The binder covers a surface made of two loops and the adjoining helices on a heavy metal transporter from Hyphomicrobiales. The sequence used may represent one domain of that protein.

Target: MKRKENPMTTTTFTVPDMTCAHCEKTIRGAVSDALPGADVTIDLAAHSVTIDGDAAKAEEAMREAGYSPERAG

Starting design, an 88-residue minibinder: SDEEAERIAEEIYRDFLRNRREKYRELIERAKSKEEAHKVANKAAKKYVEELKRKRGELSEKTLIDVFNILKSFLYQFVKAILRAKAQ

One side of the target site comprises loop residues D17, T19 and C20, followed by helical A21 and H22. The other runs from a helix end at E64 and A65 into a loop at G66 and Y67. Binder helix 3 spans both sides, while helix 1 meets the first and helix 2 the second. All structures and effects on binding described here are computed, so they are plausible estimates rather than measurements.

## Design 1: H38R

H38R, in binder helix 2, ranks higher than the starting design. H38 rests against target G66, whereas arginine donates a hydrogen bond to the backbone of target R63. Its greater reach probably gives it access to a carbonyl near the end of the target helix. This becomes the working design.

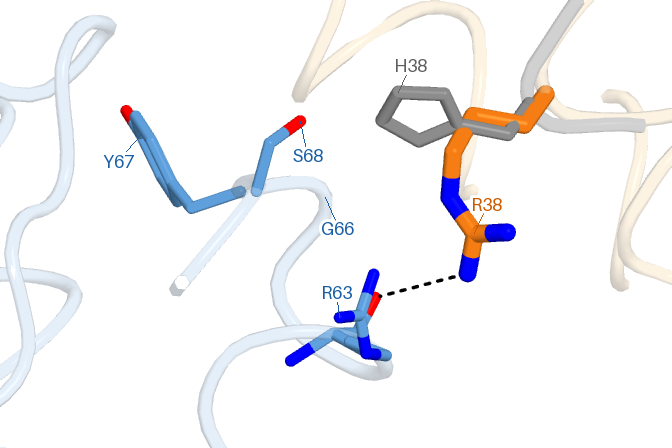
H38R beside target R63, G66, Y67 and S68, with the old side chain in gray, the new one in orange and target residues in blue. Dashes in these pictures mark polar contacts in a single prediction; a bond that most other predictions lack is treated as absent in the text.

## Design 2: Y76F

Y76F, in helix 3, brings a predicted gain and is carried forward. Both rings lie against target E64 and G66, so the contacts alone do not explain the difference. The tyrosine hydroxyl makes no hydrogen bond to the target, and removing it may avoid the cost of partly burying a polar group.

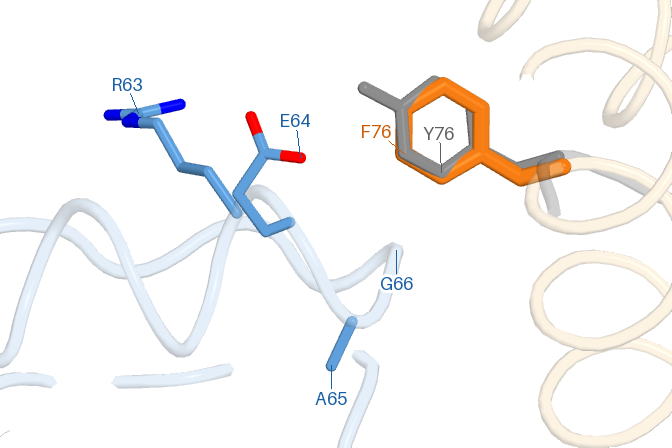
Y76F with target R63, E64, A65 and G66.

## Design 3: I70V

With I70V in helix 3, the binder is predicted to bind much more weakly. Isoleucine touches both C20 and H22 of the target, but valine, one carbon smaller, reaches only H22. Filling the space beside target C20 appears to matter, and I70 stays.

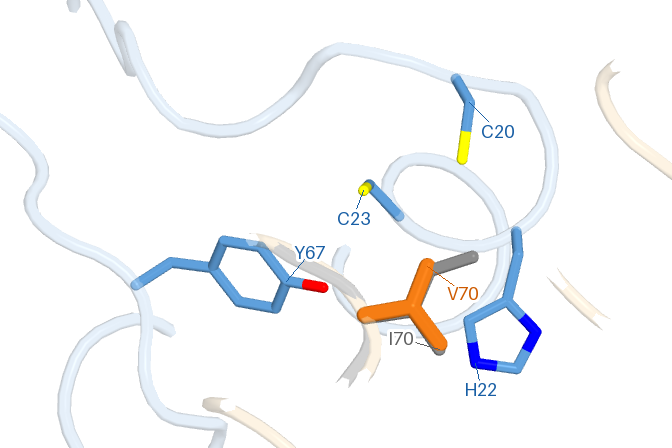
I70V with target C20, H22, C23 and Y67.

## Design 4: A44I

A44I is predicted to be neutral. Neither side chain at this helix 2 position makes a lasting contact with the target. Elsewhere, binder N69 gains a backbone hydrogen bond to target Y67, without evident benefit. The working design is unchanged.

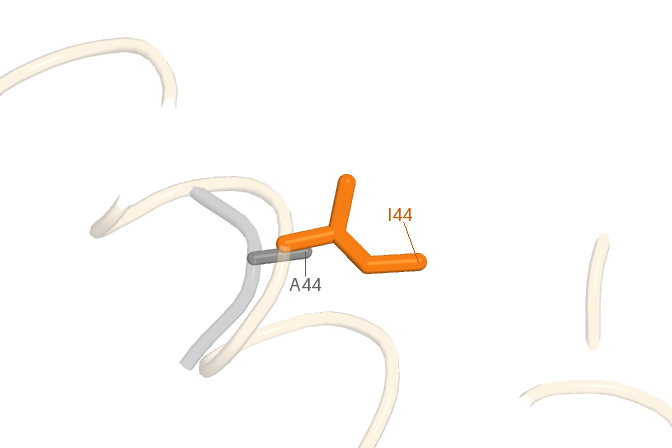
A44I, with no target residue near enough to be shown.

## Design 5: K62E/I65D/S73H/F76Y

K62E/I65D/S73H/F76Y, all in helix 3, ranks far lower and is dropped. In the working design, K62 bonds to the backbone of target T19, and I65 grazes the same residue. Binder S73 contacts target A65 and Y67, and F76 covers target E64 and G66.

The variant cannot be placed reliably on the target, so its contacts are unknown. F76Y undoes an earlier predicted gain and histidine may crowd position 73, but the loss cannot be assigned to one substitution.

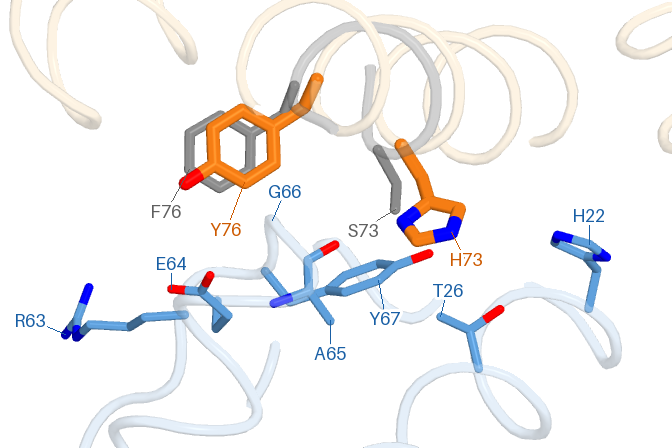
F76Y and S73H with target H22, T26 and R63 through Y67.

## Design 6: R38P/D66E/I70P/F74K

R38P/D66E/I70P/F74K is predicted to be strongly deleterious. It replaces the binder residues that hydrogen-bond to target R63 and T19 (R38 and D66) and two that sit against target H22 (I70 and F74). No dependable binding arrangement emerges. Prolines probably disturb helices 2 and 3, and lysine puts a charge where an aromatic ring lay. None of the four is kept.

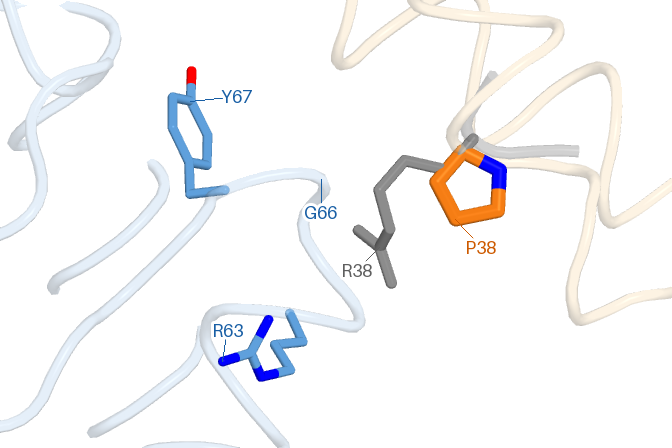
R38P, with the variant overlaid on the working design's pose, near target R63, G66 and Y67.

## Design 7: K34Y/R38Q/I65H/F74Y

A large predicted loss follows K34Y/R38Q/I65H/F74Y, and the working design stands. Binder K34 forms salt bridges with target E60 and E64, which tyrosine cannot reproduce. Binder R38, I65 and F74 meet target R63, T19 and H22, respectively. Removing two positive charges near an acidic helix may contribute, although the variant's placement is too uncertain to show new contacts.

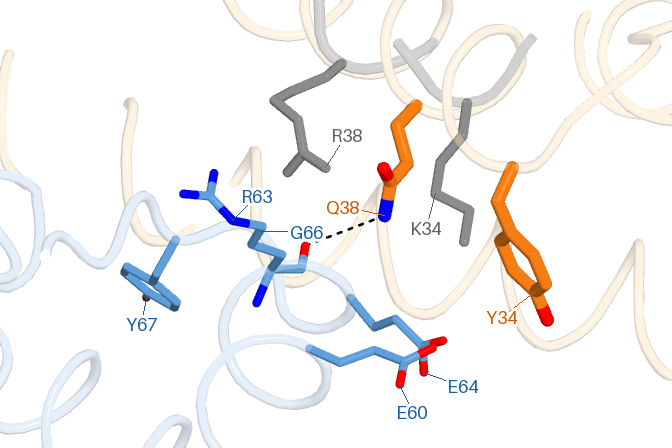
R38Q and K34Y with target E60, R63, E64, G66 and Y67.

## Design 8: E6D/K34E/I70L/S73A

E6D/K34E/I70L/S73A ranks far below the working design and is set aside. K34E trades its salt bridges for a negative charge close to target E64. E6D gives up a hydrogen bond and packing with target H22 and instead engages target C20 and A21, while binder D2 loses its hold on that pair.

S73A lies against target G66 and Y67 but lacks the hydroxyl that bonded to the backbone of target A65. I70L preserves contact with target C20 and H22. Repulsion and lost hydrogen bonds are plausible causes, though their shares cannot be separated.

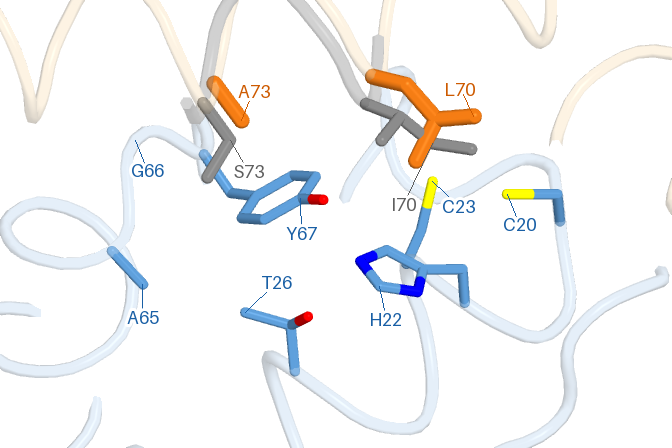
I70L and S73A with target C20, H22, C23, T26, A65, G66 and Y67.

## Design 9: S73N

The S73N variant is predicted to bind far more weakly. Like serine, asparagine bonds to the backbone of target A65 and touches target Y67, so the contacts leave the loss unexplained. One possibility is that helix 3 sits too close to the target here to take a larger side chain comfortably. Serine is retained.

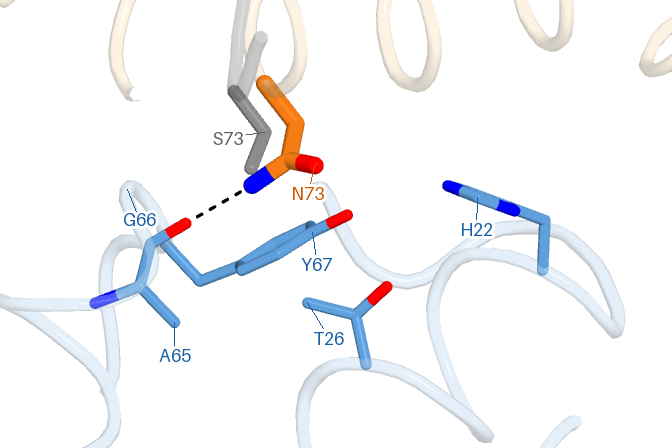
S73N with target H22, T26, A65, G66 and Y67.

## Design 10: K34L/I65K/S73H/L83M

K34L/I65K/S73H/L83M ranks much lower and is not adopted. It removes the charge that pairs with target E60 and E64, adds one beside target T19, and enlarges the serine facing target A65 and Y67. Binder L83 has no persistent target contact to lose. The modelled complex is unreliable, as in the other design containing S73H. That fits crowding at position 73 without isolating it.

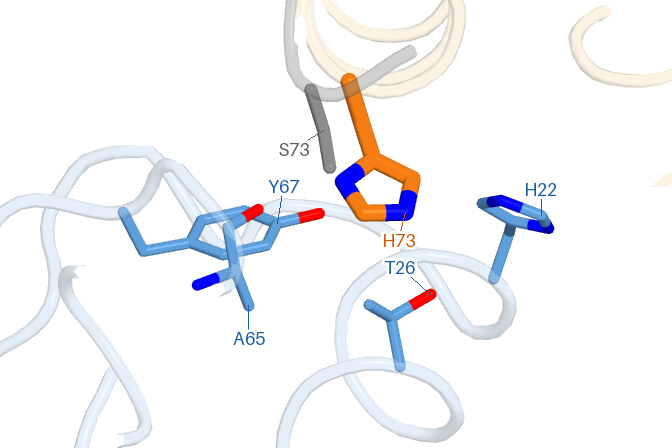
S73H with target H22, T26, A65 and Y67.

## Design 11: D2I

D2I, at the start of helix 1, produces a large predicted loss. Aspartate lies against target C20 and A21 and hydrogen-bonds to the A21 backbone. An isoleucine side chain cannot make that bond, and the variant has no well-defined position on the target. Aspartate probably suits this spot because backbone amides at the start of a helix favor a negatively charged acceptor. D2 remains.

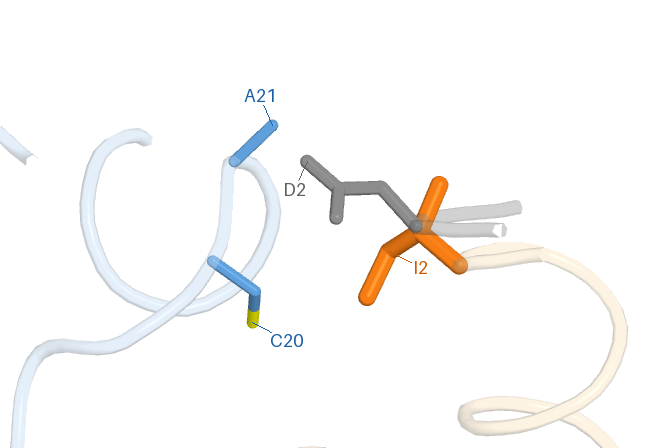
D2I with target C20 and A21.

## Design 12: Q77M

Q77M, in helix 3, is predicted to be highly deleterious and is discarded. Glutamine hydrogen-bonds to the backbone of target E64, whereas methionine makes no sustained target contact. The two are similar in size, which points to the amide as the useful feature.

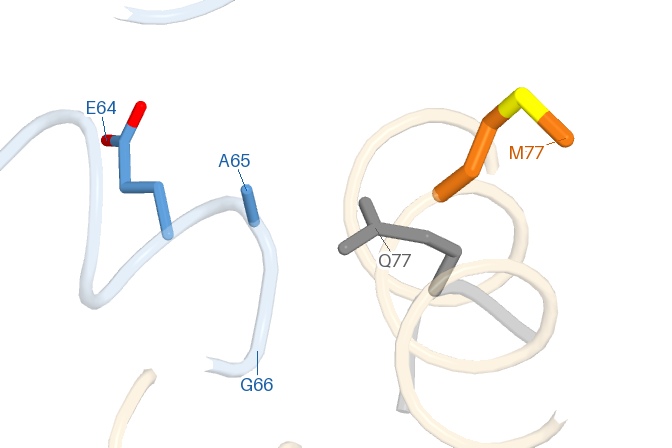
Q77M with target E64, A65 and G66.

## Design 13: I8L/E10F/A44I/K47I

With I8L/E10F/A44I/K47I, the binder is predicted to bind more tightly, and all four substitutions enter the working design. E10, in helix 1, has no stable target contact, but phenylalanine there packs against target H22. Binder positions 8, 44 and 47 do not steadily engage the target before or after.

The backbone bond from binder N69 to target Y67 also appears, as it did with the neutral A44I alone. The new ring contact is therefore the more attractive explanation, but E10F is not tested alone, and effects within the binder may contribute.

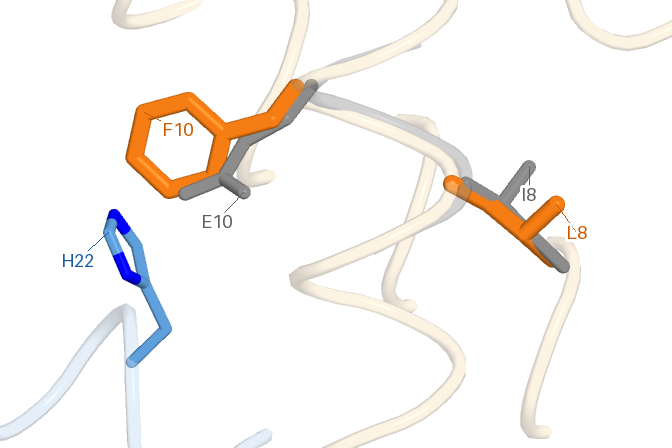
E10F and I8L with target H22.

## Design 14: R38I/K62Q/I65K/K80E

R38I/K62Q/I65K/K80E ranks far lower than the new working design and is rejected. Before the change, binder K80 forms both a salt bridge and a backbone hydrogen bond with target E64, while binder K62 and I65 contact target T19. R38 by now has no consistent target contact. Repulsion between binder E80 and target E64 is a reasonable suspect, but four residues change together and the variant yields no trustworthy complex.

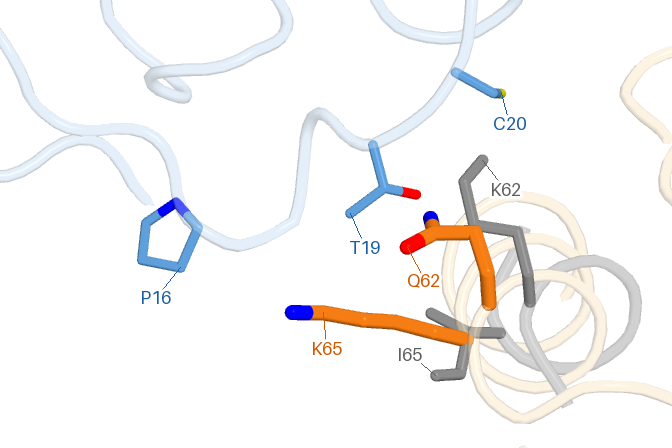
I65K and K62Q with target P16, T19 and C20.

## Design 15: R84K

R84K leaves the ranking essentially unchanged and is not carried forward. The substitution preserves a positive charge near the end of helix 3, where neither side chain keeps contact with the target.

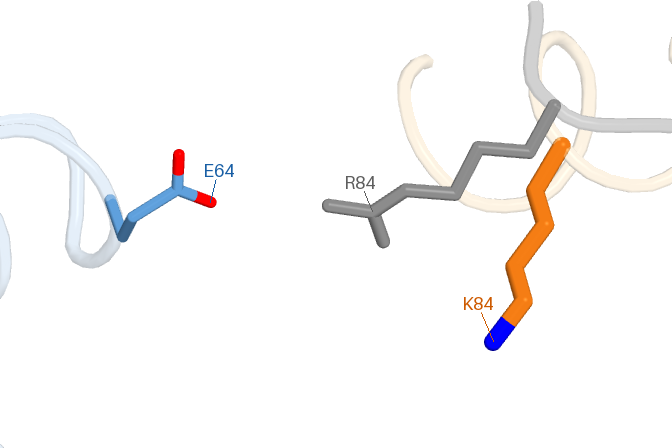
R84K with target E64.

## Design 16: D66Y

For D66Y, the predicted loss is large, so aspartate stays. Binder D66 hydrogen-bonds to target T19 and fits against target T19 and C20. With tyrosine, the binder's position on the target becomes uncertain. The bulky ring probably cannot reproduce a short polar contact so close to the loop.

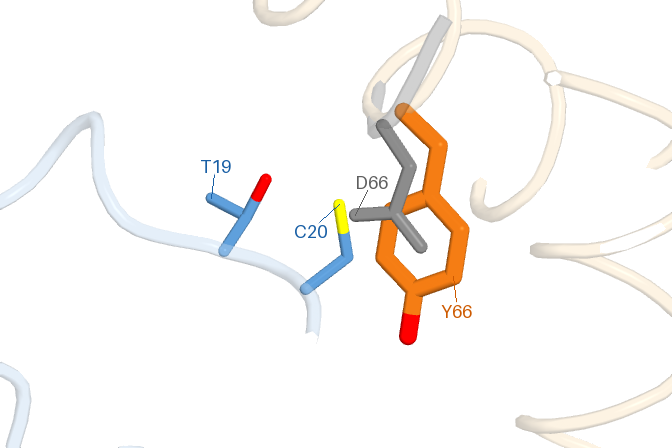
D66Y with target T19 and C20.

## Final design and target preferences

Design 13 is the best overall and carries I8L/E10F/H38R/A44I/K47I/Y76F. It ranks far higher than the starting design, and its interface is predicted with confidence.

Final sequence: SDEEAERLAFEIYRDFLRNRREKYRELIERAKSKEEARKVANKIAKIYVEELKRKRGELSEKTLIDVFNILKSFLFQFVKAILRAKAQ

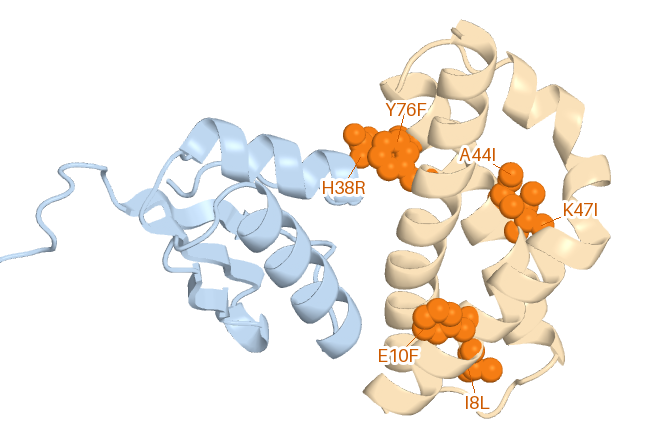
The final complex, with the target in pale blue, the binder in pale orange and side chains that differ from the start as orange spheres.

The predictions favor a binder that offers well-fitted polar groups to the target's backbone and loops. Single substitutions support aspartate at binder position 2 for target A21, aspartate at 66 for target T19, a small serine at 73 for target A65, and glutamine at 77 for target E64. Binder N69 and K72 add polar contacts with both target loops but are untested.

Nonpolar packing complements these bonds. The favored arrangement places binder I70 against target C20 and H22, and phenylalanine rather than tyrosine at 76 over target E64 and G66. Binder F10 and F74 beside target H22, and binder K34 and K80 beside target E64, are supported only by contacts and combined substitutions. Arginine is preferred to histidine at binder position 38, although its hydrogen bond does not persist in the final model.

The predictions argue against shortening binder I70, enlarging D66 or S73, and making D2 or Q77 hydrophobic. Less directly, they also disfavor acidic side chains near target E64 and prolines within the binding helices.